# Tuning an antibody against an ArsR-type protein

The target is a bacterial HTH ArsR-type domain-containing protein, and the binder is an antibody Fv. The starting design has no convincing position on the target, so it offers no dependable contacts to inspect. All structures and binding outcomes here are computed, not measured.

Target sequence: MPDAEGHPAVDEIELVSVLAALADPLRLEVVQKLLIEAEGAERHCTSFGLPVSKSTRSHHFKVLREAGLIKQVDRGNSRMAQLRRSDIDARFPGLLDAVATAPA

Starting design: VH: EVQLVESGGGLVQPGGSLRLSCAASGFTFSLYLIHWVRQAPGKGLEWVASIFPALGFTYYADSVKGRFTISADTSKNTAYLQMNSLRAEDTAVYYCARAPDYKNRFLGGMGYWGQGTLVTVSS VL: DIQMTQSPSSLSASVGDRVTITCRASQSISNALAWYQQKPGKAPKLLIYSASTLQSGVPSRFSGSRSGTDFTLTISSLQPEDFATYYCQQNFIIIATFGQGTKVEIK

Numbering runs sequentially along each chain, not by an antibody scheme. Each trial modifies the reference, meaning the best design so far.

## Trial 1: heavy-chain A54V + light-chain I95T

With A54V + I95T, predicted binding is much stronger, and this becomes the reference. The antibody now settles into place, with heavy-chain V54 in CDR-H2 against target T101 and P103. Valine's extra methyl groups plausibly suit the threonine methyl and proline ring. Light-chain T95 in CDR-L3 makes no lasting contact, though it could shape its loop, so neither swap can claim the gain alone.

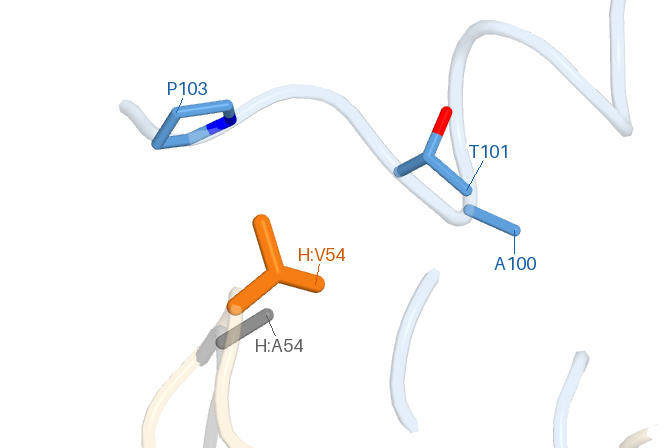
Heavy-chain A54V near target A100, T101 and P103, with the old side chain gray, the new one orange and target residues blue. The close-ups each come from a single predicted structure, whose polar contacts are dashed; a bond that most other predictions lack is treated as absent in the text.

## Trial 2: light-chain F92I

F92I is computed to be unfavorable and is dropped. Like phenylalanine, isoleucine lies against target loop residues A38, G40 and A41 and keeps a backbone hydrogen bond with A38. Heavy-chain F57 and light-chain I94 even gain contact with target I36. The contacts don't explain the loss, but a flat ring may cover this small-residue loop better.

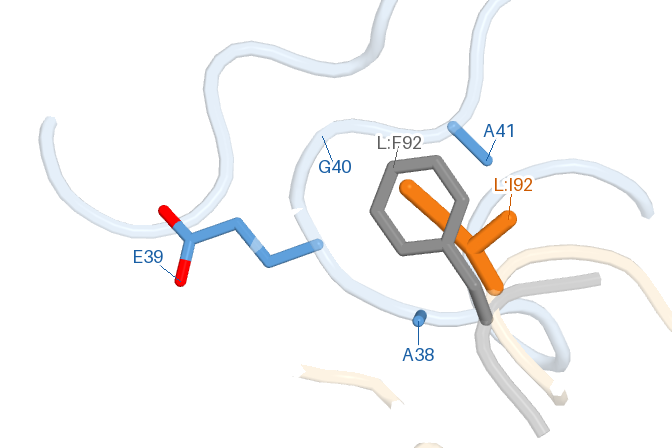
Light-chain F92I beside target A38, E39, G40 and A41.

## Trial 3: heavy-chain F52I + L55E

Computed binding goes down sharply with F52I + L55E, and the reference stays. In its CDR-H2, F52 rests on target I36 and L55 on target Q32, whereas the variant has no reliable placement. Losing an aromatic surface or bringing charge into a snug contact could each be responsible.

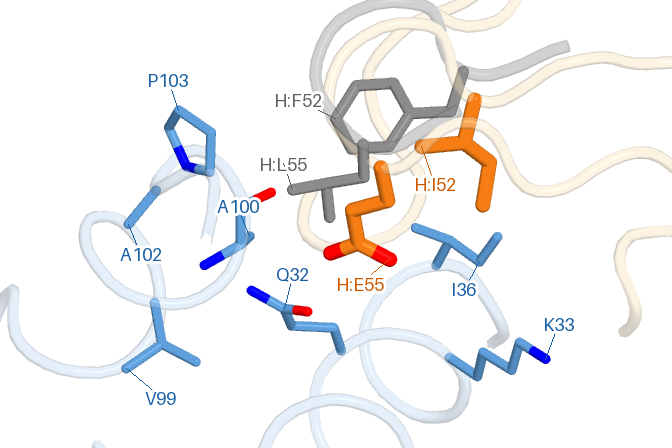
Heavy-chain F52I + L55E laid onto the reference pose, near target Q32, K33, I36, A100 and P103.

## Trial 4: heavy-chain R105Y + light-chain I94L

R105Y + I94L is predicted to be very damaging, so both are discarded. Heavy-chain R105 in CDR-H3 forms a salt bridge with target D97, which tyrosine cannot reproduce. Light-chain I94 hydrogen-bonds to target E37 through its backbone, which leucine might shift. The variant's position is too uncertain to tell which matters.

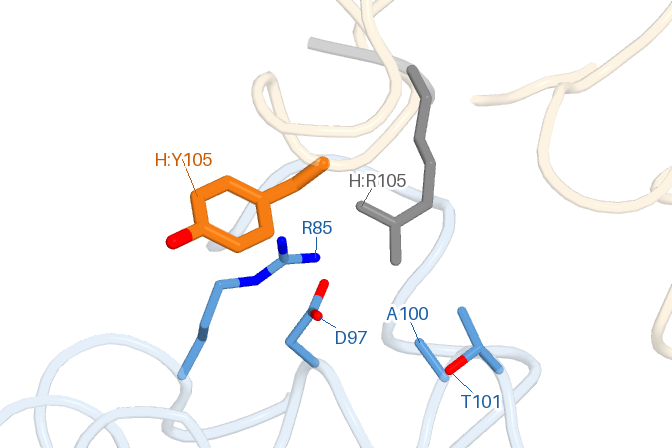
Heavy-chain R105Y laid onto the reference pose, near target R85, D97, A100 and T101.

## Trial 5: heavy-chain L55Y

L55Y makes the modelled interaction much weaker and is not kept. Leucine's contact with target Q32 gives way to an unsettled complex. This single swap shows that position 55 is sensitive, perhaps because a long, rigid ring fits poorly there.

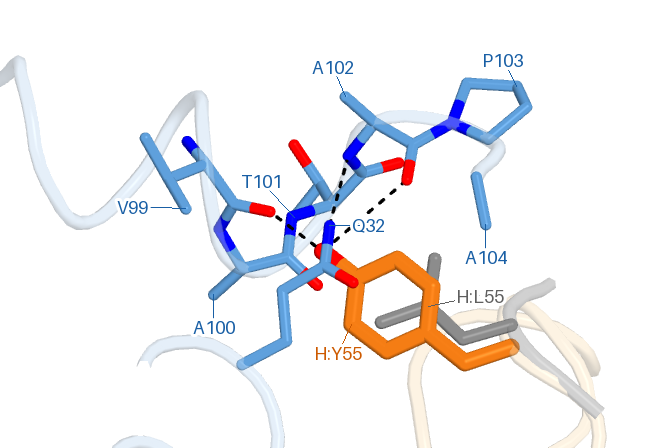
Heavy-chain L55Y with target Q32 and V99 through A104.

## Trial 6: light-chain F92G + I94S

Predicted binding is far weaker with F92G + I94S, which is set aside. The reference bonds to target A38 and E37 through the backbone at these positions, but the variant loses its defined pose. Glycine and serine retain those backbone groups, so the large side chains may be needed for coverage or to hold CDR-L3 in shape.

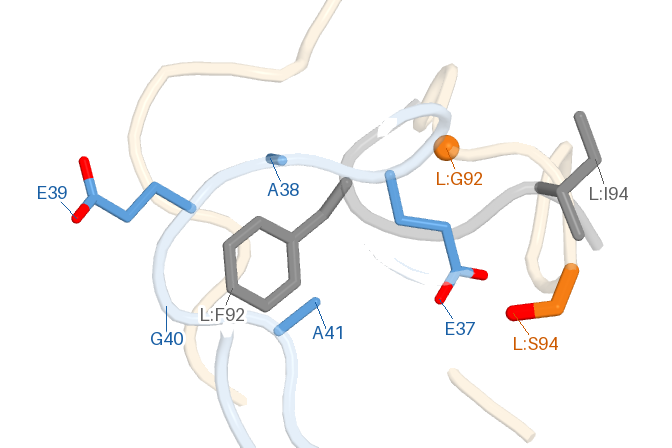
Light-chain F92G + I94S laid onto the reference pose, beside target E37 through A41.

## Trial 7: heavy-chain Y59R + light-chain F92Y

Y59R + F92Y is computed to be strongly unfavorable, leaving the reference in place. Heavy-chain Y59 leans on target I36, and light-chain F92 covers target A38, G40 and A41. Both swaps add polarity at largely nonpolar contacts, which may be why no clear binding arrangement emerges.

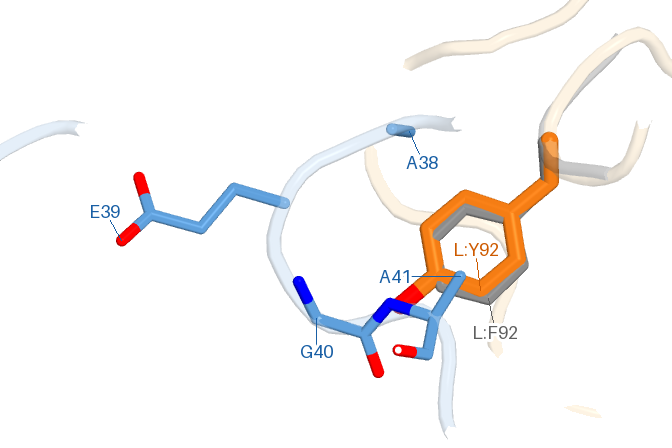
Light-chain F92Y laid onto the reference pose, beside target A38 through A41.

## Trial 8: heavy-chain F57E

With F57E, computed binding goes down steeply, and phenylalanine stays. Its CDR-H2 ring lies across target E29, Q32 and K33, while the glutamate variant cannot be placed reliably. Those helix residues have polar tips but hydrocarbon stems that a ring can cover. Glutamate gives up that surface and may also repel E29.

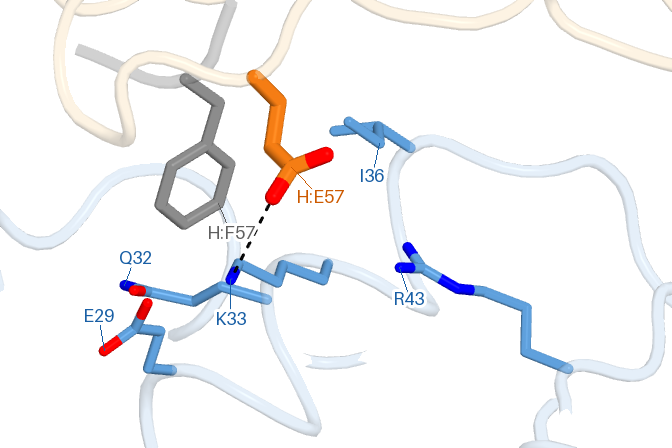
Heavy-chain F57E near target E29, Q32, K33, I36 and R43.

## Trial 9: heavy-chain F57Y + Y59F

F57Y + Y59F is predicted to be highly damaging and goes no further. The pair merely moves a hydroxyl from the ring on target I36 to the ring on target E29, Q32 and K33, yet the pose becomes uncertain. Aromatic character alone seems insufficient, though either swap could be at fault.

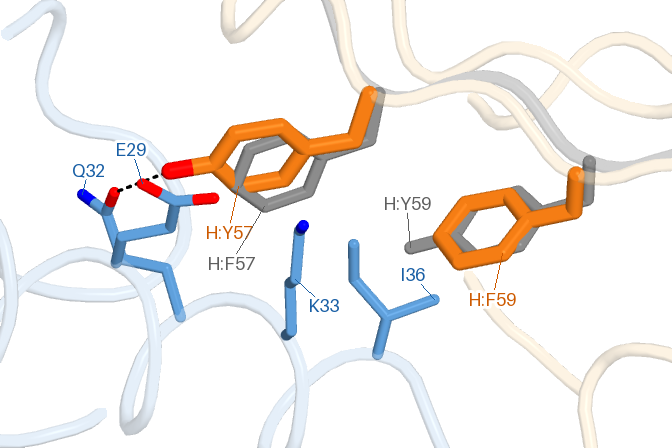
Heavy-chain F57Y + Y59F near target E29, Q32, K33 and I36.

## Trial 10: heavy-chain L55V

The modelled interaction gets weaker with L55V, so leucine remains. Where leucine sits firmly against target Q32, valine only grazes Q32, A100, A102 and A104. Heavy-chain F57 picks up target I36 without making up the difference. With tyrosine also disfavored, this site seems to want leucine's particular reach and shape.

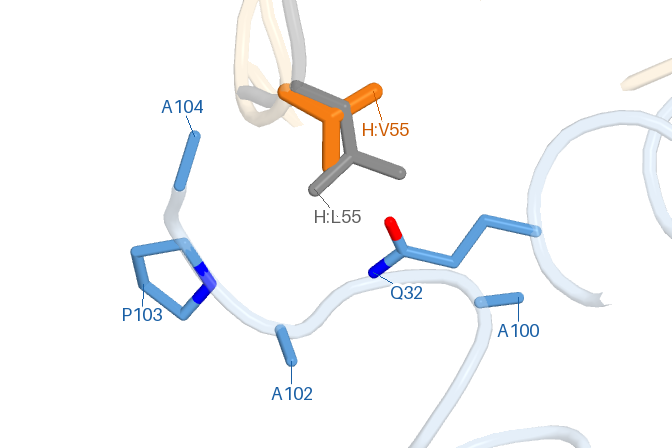
Heavy-chain L55V near target Q32, A100, A102, P103 and A104.

## Trial 11: heavy-chain V54T + L55S

For V54T + L55S, predicted binding is much weaker, and neither is adopted. Hydroxyl-bearing side chains replace the hydrocarbons touching target T101, P103 and Q32, and the antibody no longer finds a definite position. This end of CDR-H2 probably depends on nonpolar contact.

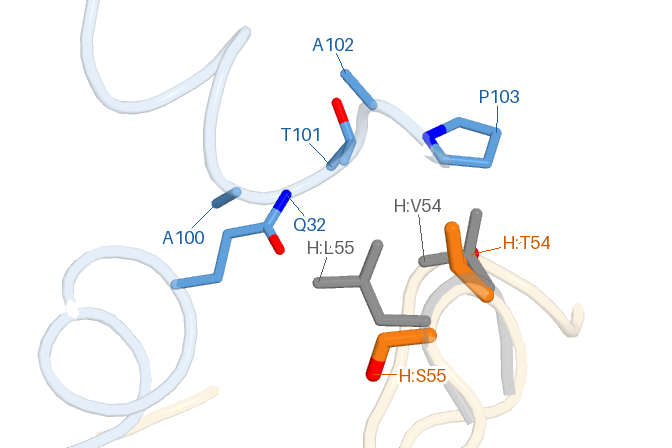
Heavy-chain V54T + L55S laid onto the reference pose, near target Q32 and A100 through P103.

## Trial 12: heavy-chain L55F + F57Y

L55F + F57Y is computed to be very unfavorable, and the reference holds. Both original residues touch target Q32, with F57 also reaching E29 and K33. Enlarging both may crowd this helix face, although the variant gives no trustworthy pose to check.

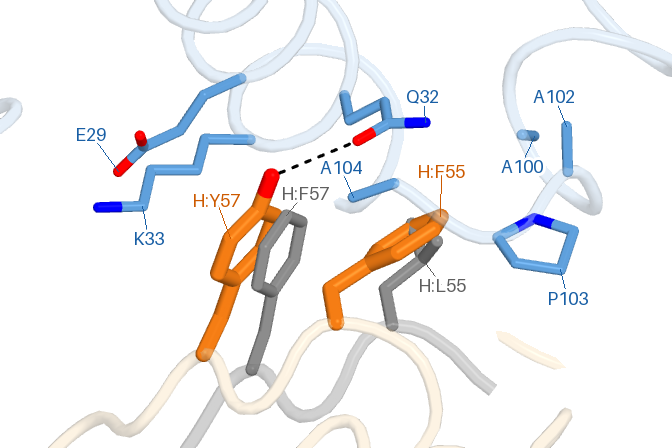
Heavy-chain L55F + F57Y near target E29, Q32, K33, A100 and P103.

## Trial 13: heavy-chain L31F

L31F is predicted to be tolerated, with essentially no change, so the reference is retained. Leucine in CDR-H1 rests against target T101, whereas phenylalanine only brushes it. That contact apparently contributes little.

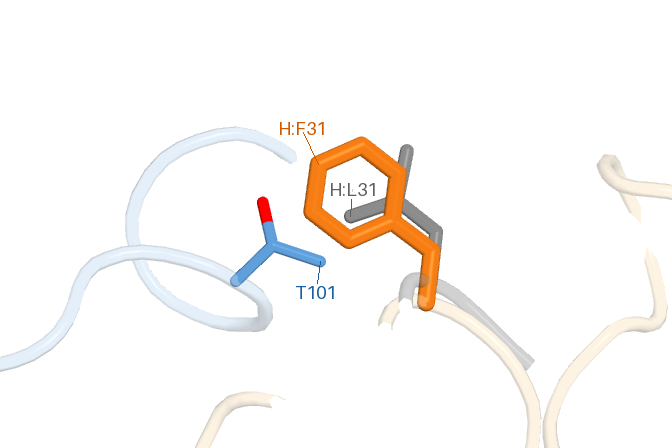
Heavy-chain L31F beside target T101.

## Trial 14: heavy-chain Y59N

Computed binding goes down a long way with Y59N, which is rejected. Tyrosine meets target I36, and with asparagine the complex is poorly defined. A short amide likely cannot replace the ring, whether against I36 or in supporting CDR-H2.

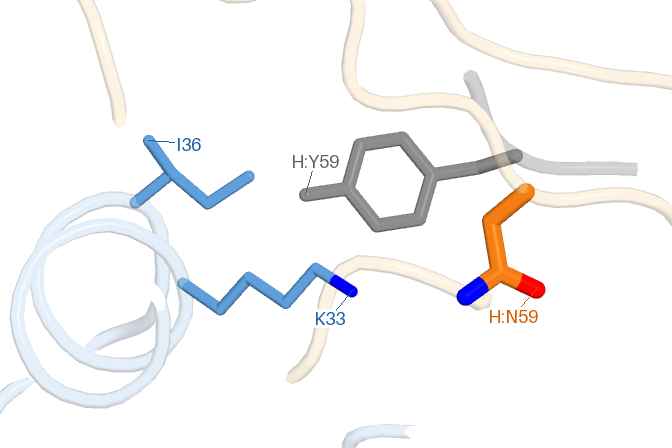
Heavy-chain Y59N near target K33 and I36.

## Trial 15: heavy-chain V54R + G108F

V54R + G108F is predicted to be damaging and is left behind. R54 still touches target T101 and hydrogen-bonds to its backbone, but loses valine's contact with P103. In CDR-H3, F108 skims target I36 where glycine had no stable contact. Meanwhile, heavy-chain L107 loses target E37 and A38, and light-chain I93 loses E37. The added bulk may disturb the neighboring loops, outweighing the new bond.

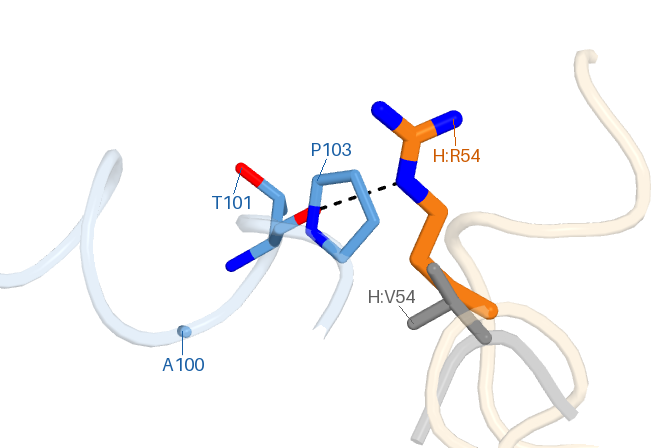
Heavy-chain V54R near target A100, T101 and P103.

## Trial 16: heavy-chain L31N

L31N is predicted to be advantageous and becomes the reference. Asparagine has only a glancing contact with target T101, looser than leucine's. Heavy-chain L33 and F57 gain target I36, while heavy-chain Y59 loses it, L107 loses target A38, and R105 loses its salt bridge with target D97.

Phenylalanine also loosened the T101 contact without helping, so the benefit may come from a polar residue suiting this edge, or from the slight reseating around I36. The salt bridge appears dispensable in this design.

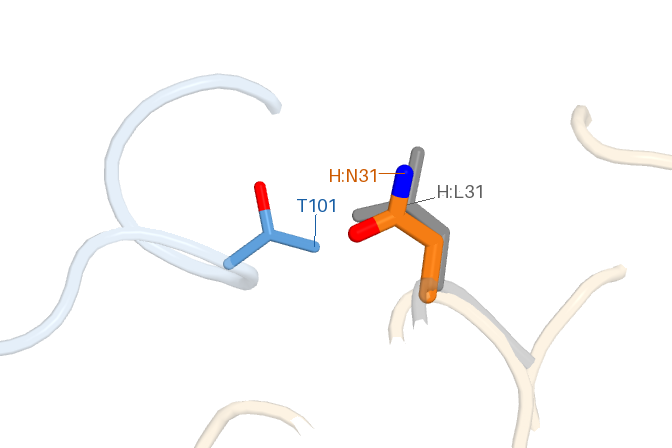
Heavy-chain L31N beside target T101.

## Trial 17: heavy-chain D101E + light-chain A96L

With D101E + A96L, the modelled interaction gets stronger, and both carry into a new reference. Neither position, in CDR-H3 and CDR-L3 respectively, touches the target consistently before or after, and heavy-chain F57 loses target I36. The contacts don't account for the gain, though either swap might steady a binding loop.

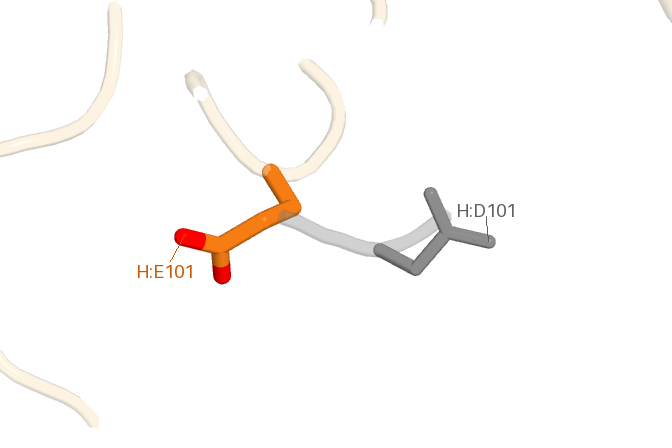
Heavy-chain D101E, with no target residue close enough to draw.

## Trial 18: light-chain T53K + F92G

Predicted binding is far weaker with T53K + F92G, so the reference stands. Position 53 in CDR-L2 makes no sustained target contact either way. G92 keeps the backbone hydrogen bond with target A38 but no longer covers A38, G40 and A41, and light-chain I94 stops nestling against target E37. Heavy-chain F57 and L107 regain target I36 and A38, respectively. The missing ring is the likelier cause, though the swaps are not separated.

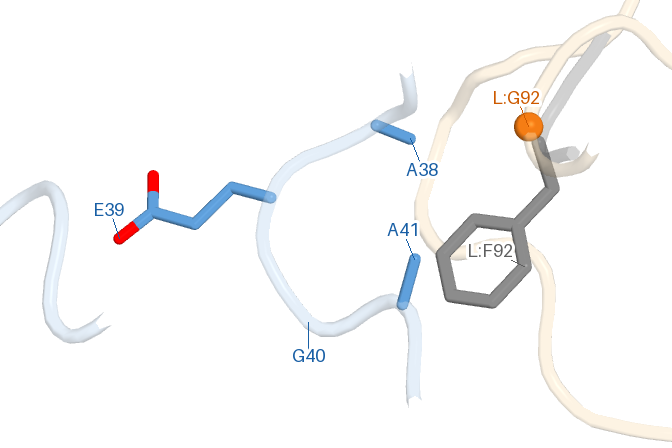
Light-chain F92G beside target A38 through A41.

## What this target wants

The best design comes from trial 17, combining heavy-chain L31N + A54V + D101E with light-chain I95T + A96L. Its modelled interface is well defined, and predicted binding is much stronger than at the start.

Final design: VH: EVQLVESGGGLVQPGGSLRLSCAASGFTFSNYLIHWVRQAPGKGLEWVASIFPVLGFTYYADSVKGRFTISADTSKNTAYLQMNSLRAEDTAVYYCARAPEYKNRFLGGMGYWGQGTLVTVSS VL: DIQMTQSPSSLSASVGDRVTITCRASQSISNALAWYQQKPGKAPKLLIYSASTLQSGVPSRFSGSRSGTDFTLTISSLQPEDFATYYCQQNFIITLTFGQGTKVEIK

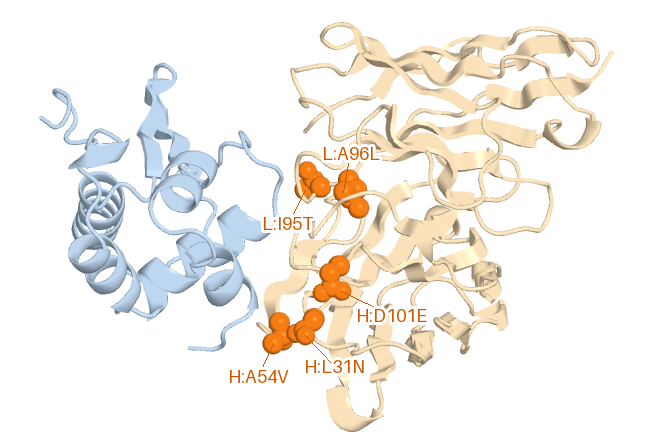
The final complex, with the target pale blue, the binder pale orange and side chains that differ from the start as orange spheres.

The predictions favor a closely fitted, mostly hydrophobic surface. Heavy-chain L33, F52, F106 and L107 surround target I36, while heavy-chain V54, Y102 and F106 meet target T101. In CDR-H2, they favor compact V54 against target P103, leucine at 55 between target Q32 and P103, and phenylalanine at 57 across target E29, Q32 and K33. Heavy-chain Y59 is worth keeping despite losing its direct contact, and heavy-chain position 31 does best with polar asparagine.

On the light chain, the predictions favor F92's ring over target A38, G40 and A41, I93 and I94 against target E37, and backbone hydrogen bonds from positions 92 and 94 to that loop. They argue against shrinking these hydrophobic anchors, making them polar or charged, or enlarging heavy-chain L55. Even swaps that look conservative deserve caution here.